The target is a YolD-like protein from Paenibacillus, or possibly one domain of it.

Target sequence: MEPKKTPRVLQKNIEFFTAALSQHLVSVWQEDPTGVYCEIGNGYIELFSSEMIRVRNQNGTQSHYDRNITMFQLITKDQPI

The site combines a hydrophobic helical patch with strands and loops bearing charged, polar and nonpolar side chains. The binder is an antibody Fv, numbered sequentially along each chain. Its residues are marked heavy or light; all others belong to the target.

Starting design: VH: QVQLQESGAEVMKPGASVKISCKATGYKHAPPGTEWVKQRPGHGLEWIGEILYIIGRAYYNEKFKGKATFTADTSSNTAYMQLSSLTSEDSAVYYCARDDPEGNYWGQGTTLTVSS VL: DIELTQSPATLSVTPGDSVSLSCRASQSVAEELHWYQQKSHESPRLLIKYASTSASGIPSRFSGSGSGTDFTLSINSVETEDFGMYFCQQMWIVPYTFGGGTKLEIK

At the outset, the heavy chain covers the helix around Phe17 and pairs charges with Glu46 and Arg54, while the light chain lies along the strand from Thr61 to His64. All structures and outcomes here are computed rather than measured, so real binding may differ.

What happens with heavy Ile54His + light Tyr50Ser? The isoleucine rests against Phe17, Ala20 and Leu21, and the tyrosine against Met52 and His64.

Result: The variant is predicted to diminish binding, and the starting sequence remains the working design. No reliable pose emerges. Both mutations plausibly cost nonpolar contact, but their effects cannot be separated.

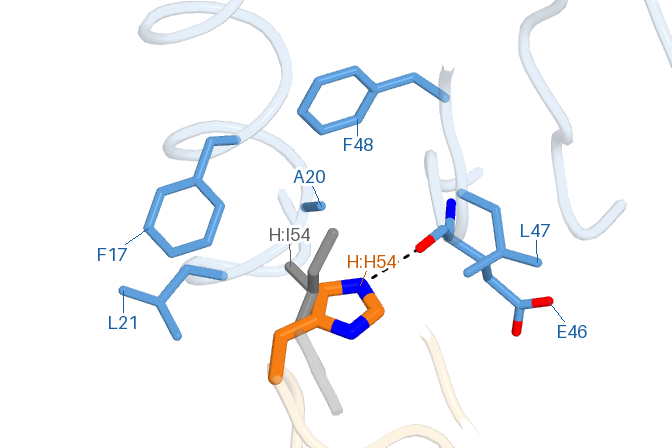
Heavy Ile54His near Phe17, Ala20 and Leu21, with the old side chain gray, the new one orange and target residues blue. These views use one predicted model apiece and draw its polar contacts as dashes; the description keeps to bonds found in a majority of the models.

How does heavy Glu50Trp + heavy Ile54Met fare? The glutamate forms a salt bridge with the target's Arg54, and the isoleucine sits on the helical patch.

Result: This pair is predicted to diminish binding sharply and is dropped. Its placement is uncertain, though tryptophan cannot replace a negative charge and may crowd the site.

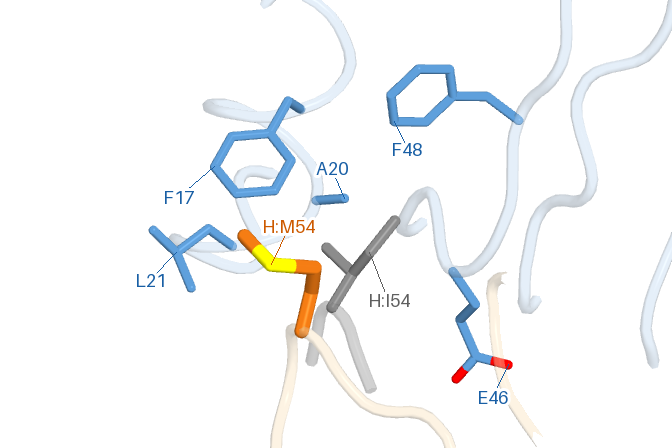
Heavy Ile54Met near Phe17, Ala20 and Leu21, with the variant laid onto the earlier design's pose.

What about heavy Ala30Ile + light Ile93Lys? The alanine, in CDR-H1, has no stable contact with the target, while the isoleucine, in CDR-L3, leans on Thr61.

Result: Together they are predicted to boost binding, and the variant becomes the working design. Heavy Ile30 still has no steady partner, and light Lys93 only grazes Thr61. Elsewhere, heavy Tyr59 gains a hydrogen bond to Arg56, which may help; the mutated residues' own contacts do not explain the gain.

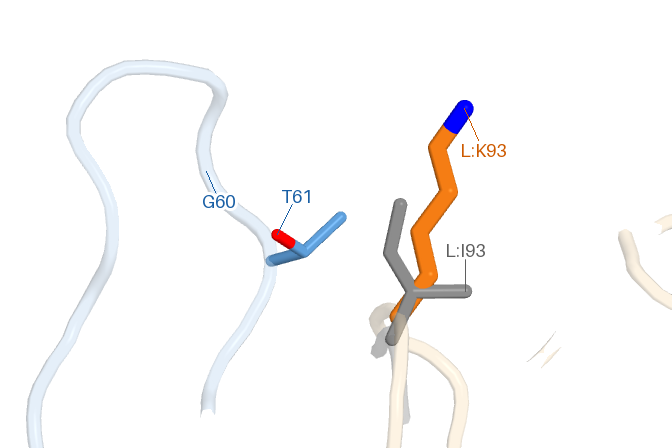
Light Ile93Lys beside Gly60 and Thr61.

What follows from light Glu32Leu + light Tyr96Asp? The glutamate, in CDR-L1, touches Ser63 and hydrogen-bonds to the backbone and side chain of His64. The tyrosine, in CDR-L3, hydrogen-bonds to Arg56 and Gln62.

Result: Predicted binding is greatly diminished, so the working design stands. The complex cannot be modelled with confidence. Leucine's side chain cannot hydrogen-bond, and aspartate may be too short to reach the tyrosine's partners.

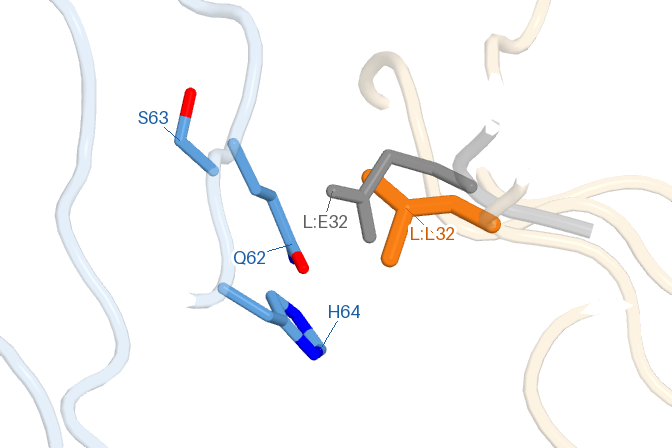
Light Glu32Leu beside Gln62, Ser63 and His64.

And light Glu32Tyr + light Tyr96Arg? These replace the same partners of His64, Arg56 and Gln62.

Result: This variant is also predicted to diminish binding strongly and is discarded, again without a dependable pose. A bulky ring may fit poorly by His64, and arginine would bring positive charge toward Arg56.

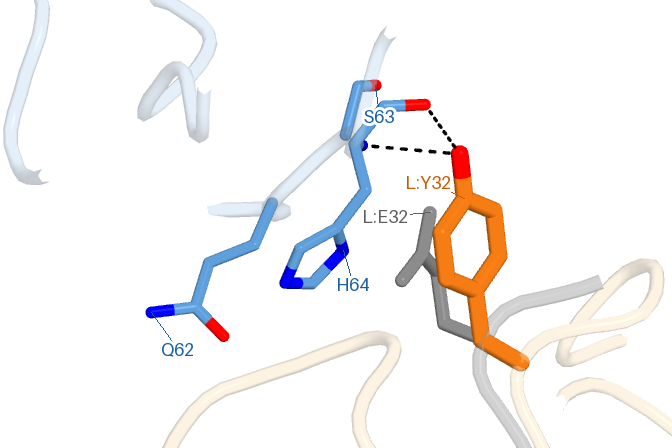
Light Glu32Tyr beside Gln62, Ser63 and His64.

What does heavy Leu52Trp + heavy Ile54Ser do to CDR-H2? In the working design, the leucine lies against Glu46 and Leu47, and the isoleucine against Phe17, Ala20 and Phe48.

Result: The combination is predicted to diminish binding severely and is set aside. With no trustworthy pose, one can only infer that tryptophan is too large, serine too small and polar, or both.

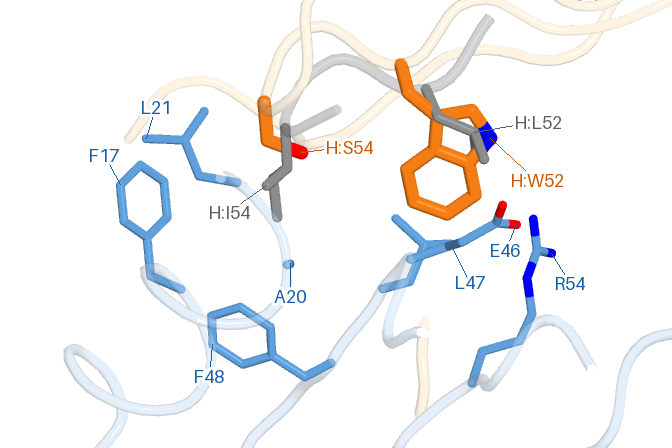
Heavy Leu52Trp + heavy Ile54Ser near Phe17, Glu46 and Leu47, with the variant laid onto the earlier design's pose.

Where does light Met91Leu + light Trp92His lead? Both original residues hydrogen-bond to Gln62 through their backbones, and the tryptophan also presses against Thr61 and Gln62.

Result: The mutations are predicted to boost binding, and both enter the working design. The backbone bonds persist, and light His92 packs against Thr61 but no longer Gln62. A smaller ring may sit more comfortably along this strand, although no new contact accounts for the improvement.

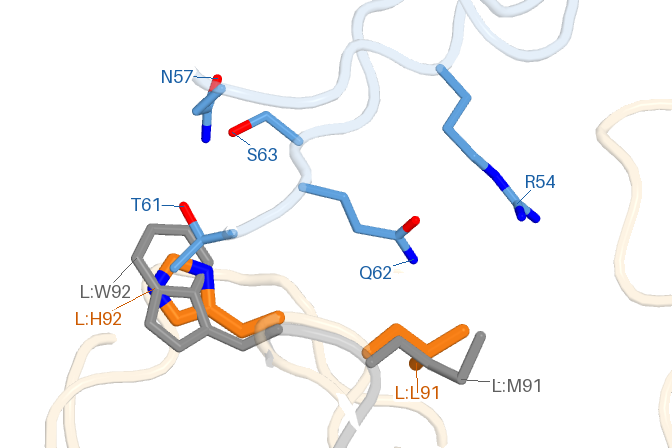
Light Met91Leu + light Trp92His near Thr61, Gln62 and Ser63.

What comes of heavy Arg57Tyr + light Leu91Ala? The arginine makes a salt bridge with Glu46, and the leucine's backbone bonds to Gln62.

Result: This is predicted to diminish binding and is not kept. Heavy Tyr57 finds no lasting contact. Light Ala91 retains the backbone bond, but light Tyr96 stops packing against Gln62. The missing charge pair, a less supported light loop, or both could be responsible.

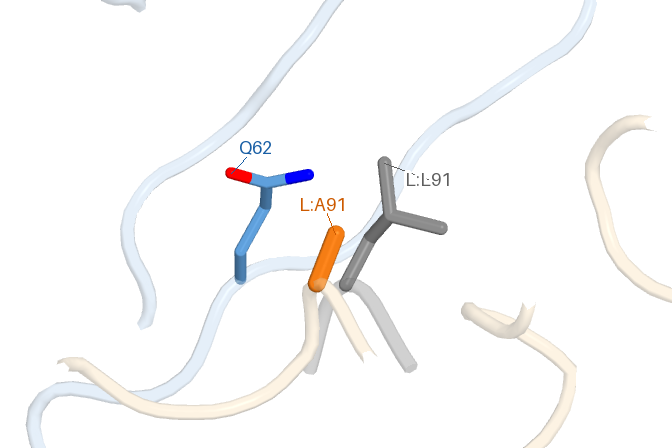
Light Leu91Ala beside Gln62.

How about heavy Tyr59Phe + heavy Pro101Ile? The tyrosine packs against and hydrogen-bonds to Glu46 and Arg56, while the proline, in CDR-H3, touches Ser49 and Met52.

Result: Binding is predicted to diminish steeply, and neither mutation is retained. Heavy Phe59 keeps only its packing with Arg56, and heavy Ile101 only that with Ser49. Glu46 also loses its contact with heavy Ile55 and its salt bridge to heavy Arg57. Removing the hydroxyl may unsettle this polar network, though the isoleucine could contribute.

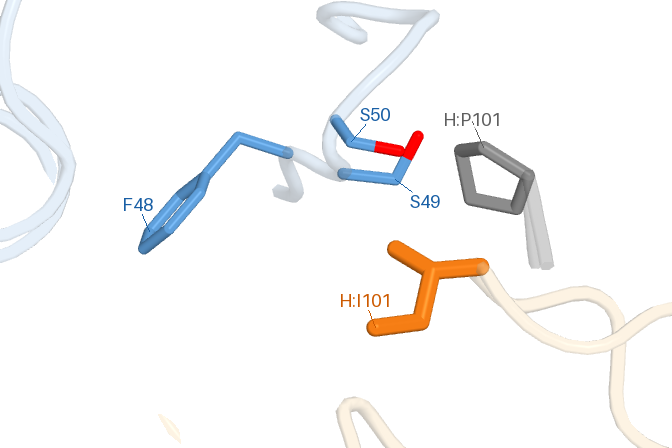
Heavy Pro101Ile near Phe48, Ser49 and Ser50, with the old binder laid onto the new pose.

What is the effect of light His92Tyr + light Val94Thr? The histidine meets Thr61 and shares a backbone hydrogen bond with Gln62; the valine just brushes Arg56.

Result: The pair is predicted to diminish binding greatly and is left behind. Local contacts hold, yet heavy Arg57 loses its salt bridge with Glu46, and heavy Tyr59 lets go of Arg56. This suggests that light-chain mutations can shift how the heavy chain sits.

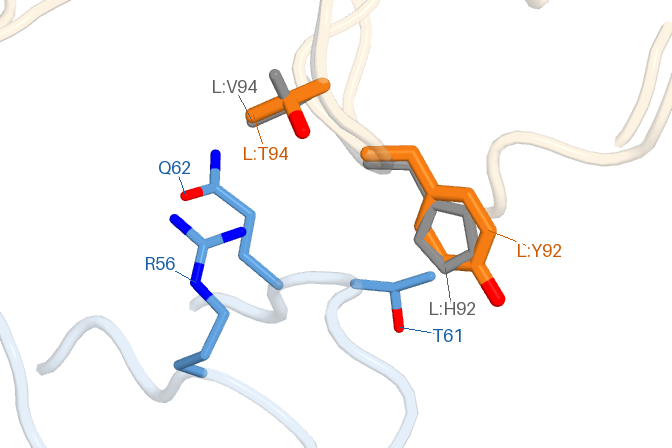
Light His92Tyr + light Val94Thr near Arg56, Thr61 and Gln62.

What should we expect from heavy Ile54Gln + light His92Asn? The isoleucine contacts Phe17, Ala20 and Phe48, and the histidine lies along Thr61 and Gln62.

Result: The prediction is for much diminished binding, and the working design stays. The variant has no convincing placement. Polar glutamine probably suits the hydrophobic patch poorly, but losing the histidine ring may matter too.

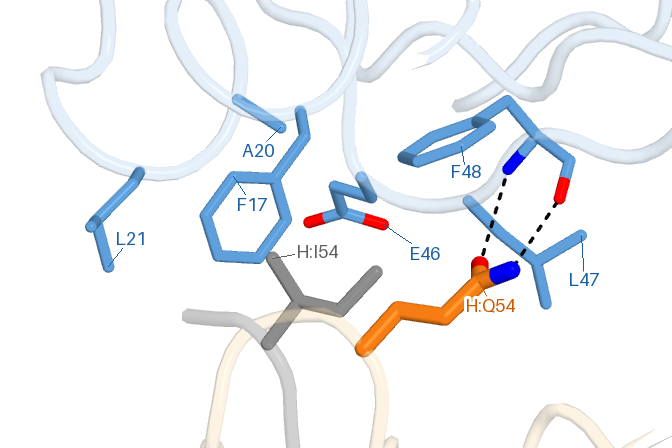
Heavy Ile54Gln near Phe17, Ala20 and Phe48.

How does the interface respond to light Glu32Gln + light His92Thr? The glutamate engages Ser63 and His64, just along the strand from the histidine's partners, Thr61 and Gln62.

Result: These mutations are predicted to diminish binding sharply and are rejected. Light Gln32 still bonds to His64 and adds the Gln62 backbone, while light Thr92 keeps its backbone bond but leaves Thr61. Light Leu91 loses its bond to Gln62, and light Tyr96 switches from Arg56 to Arg54. Heavy Arg57 gives up Glu46 and approaches Arg56, so repulsion likely replaces attraction.

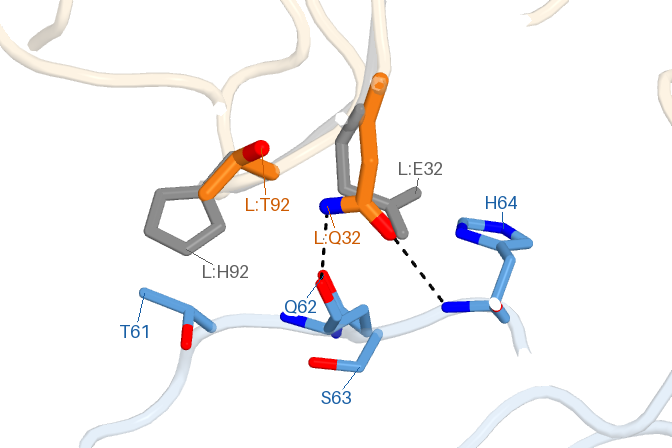
Light Glu32Gln + light His92Thr along Thr61, Gln62, Ser63 and His64.

What happens with heavy Ile55Asn + light Leu91Ile? The heavy isoleucine rests on Glu46, and the light leucine bonds to Gln62 through its backbone.

Result: Predicted binding is essentially unchanged, and the variant is not adopted. Heavy Asn55 skims Ala20 and Gln23, and light Ile91 preserves the backbone bond. Heavy Glu102 takes over from heavy Pro101 against Ser49. The packing of heavy Ile55 appears dispensable in this combination.

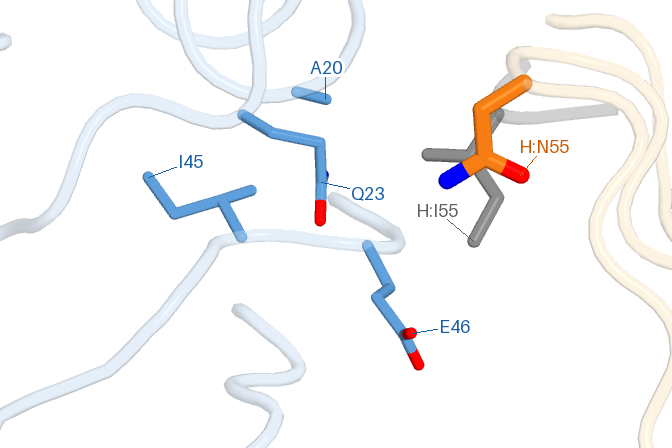
Heavy Ile55Asn near Ala20, Gln23 and Glu46.

And light Leu91Ile + light Tyr96Lys? Both original residues hydrogen-bond to Gln62, and the tyrosine also bonds to Arg56.

Result: The variant is predicted to leave binding about level, so the working design holds. Light Ile91 keeps the backbone bond, whereas light Lys96 loses the tyrosine's bonds and sits near the positive Arg54. The contacts do not explain this tolerance, which cautions against blaming the earlier losses on light position 96 alone.

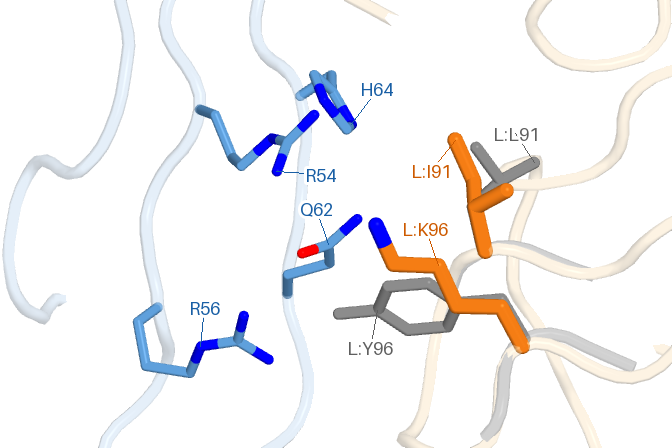
Light Leu91Ile + light Tyr96Lys near Arg54, Arg56 and Gln62.

What does heavy Pro101Leu + light Leu91Ile do? The proline contacts Ser49 and Met52, and the light leucine has its backbone bond to Gln62.

Result: This variant is predicted to boost binding greatly and becomes the working design. Heavy Leu101 nestles against Leu47, Phe48, Met52 and Arg54, and its backbone hydrogen-bonds to Ser49. Neighbouring heavy Glu102 gains packing with Ser49 and a bond to the Ser50 backbone, while light Ile91 maintains the Gln62 bond. Leucine plausibly reaches a nonpolar surface that proline and isoleucine, which branches nearer the backbone, cover less well. Still, neither mutation is tested alone.

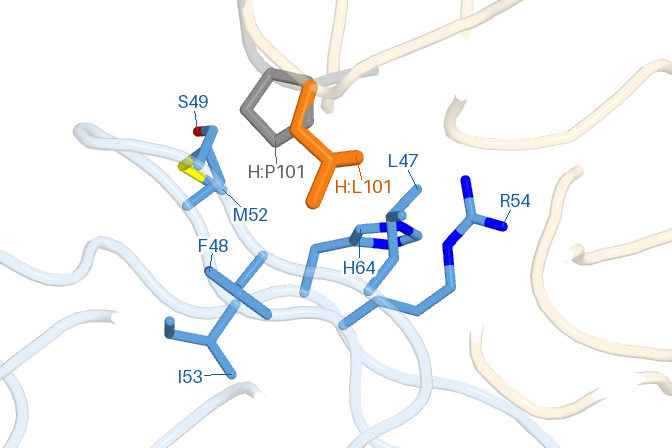
Heavy Pro101Leu among Leu47, Phe48, Ser49, Met52 and Arg54.

This is the best design overall, with a confidently modelled interface and predicted binding far above the start. It carries heavy Ala30Ile + heavy Pro101Leu + light Met91Ile + light Trp92His + light Ile93Lys. In this complex, heavy Ile30 reaches Phe17 and light Lys93 rests on Thr61.

Final design: VH: QVQLQESGAEVMKPGASVKISCKATGYKHIPPGTEWVKQRPGHGLEWIGEILYIIGRAYYNEKFKGKATFTADTSSNTAYMQLSSLTSEDSAVYYCARDDLEGNYWGQGTTLTVSS VL: DIELTQSPATLSVTPGDSVSLSCRASQSVAEELHWYQQKSHESPRLLIKYASTSASGIPSRFSGSGSGTDFTLSINSVETEDFGMYFCQQIHKVPYTFGGGTKLEIK

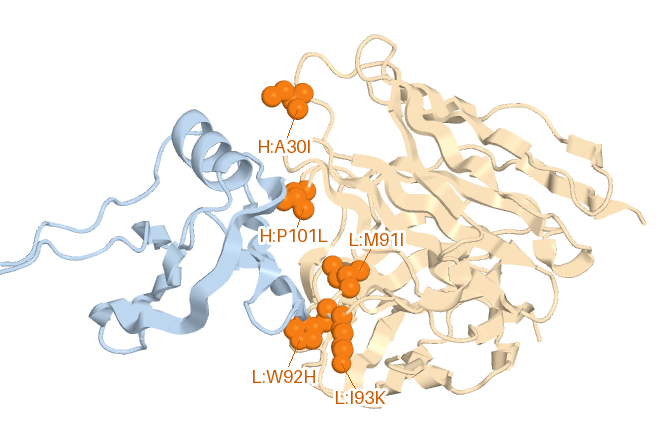
The whole final complex, with the target pale blue, the binder pale orange and side chains that differ from the start as orange spheres.

What, then, does this target want? The predictions favor aliphatic side chains on its nonpolar surfaces: heavy Leu101 against Leu47, Phe48 and Met52, and heavy Ile54 on Phe17, with heavy Leu52 nearby. They favor matched charges and hydrogen bonds alongside, with heavy Glu50 facing Arg54, heavy Arg57 facing Glu46, and heavy Tyr59 linking Glu46 and Arg56. Along Thr61 to His64, they favor light Glu32, leucine or isoleucine at light 91, and light His92, with the backbone bonds to Gln62 intact. Heavy 55 and light 96 seem to allow some variation.

Because the mutations come in pairs, the warnings are inferences too. The predictions argue against polar residues at heavy 54, tryptophan at heavy 50 or 52, replacing light Glu32, and any mutation, even a distant one, that separates heavy Arg57 from Glu46.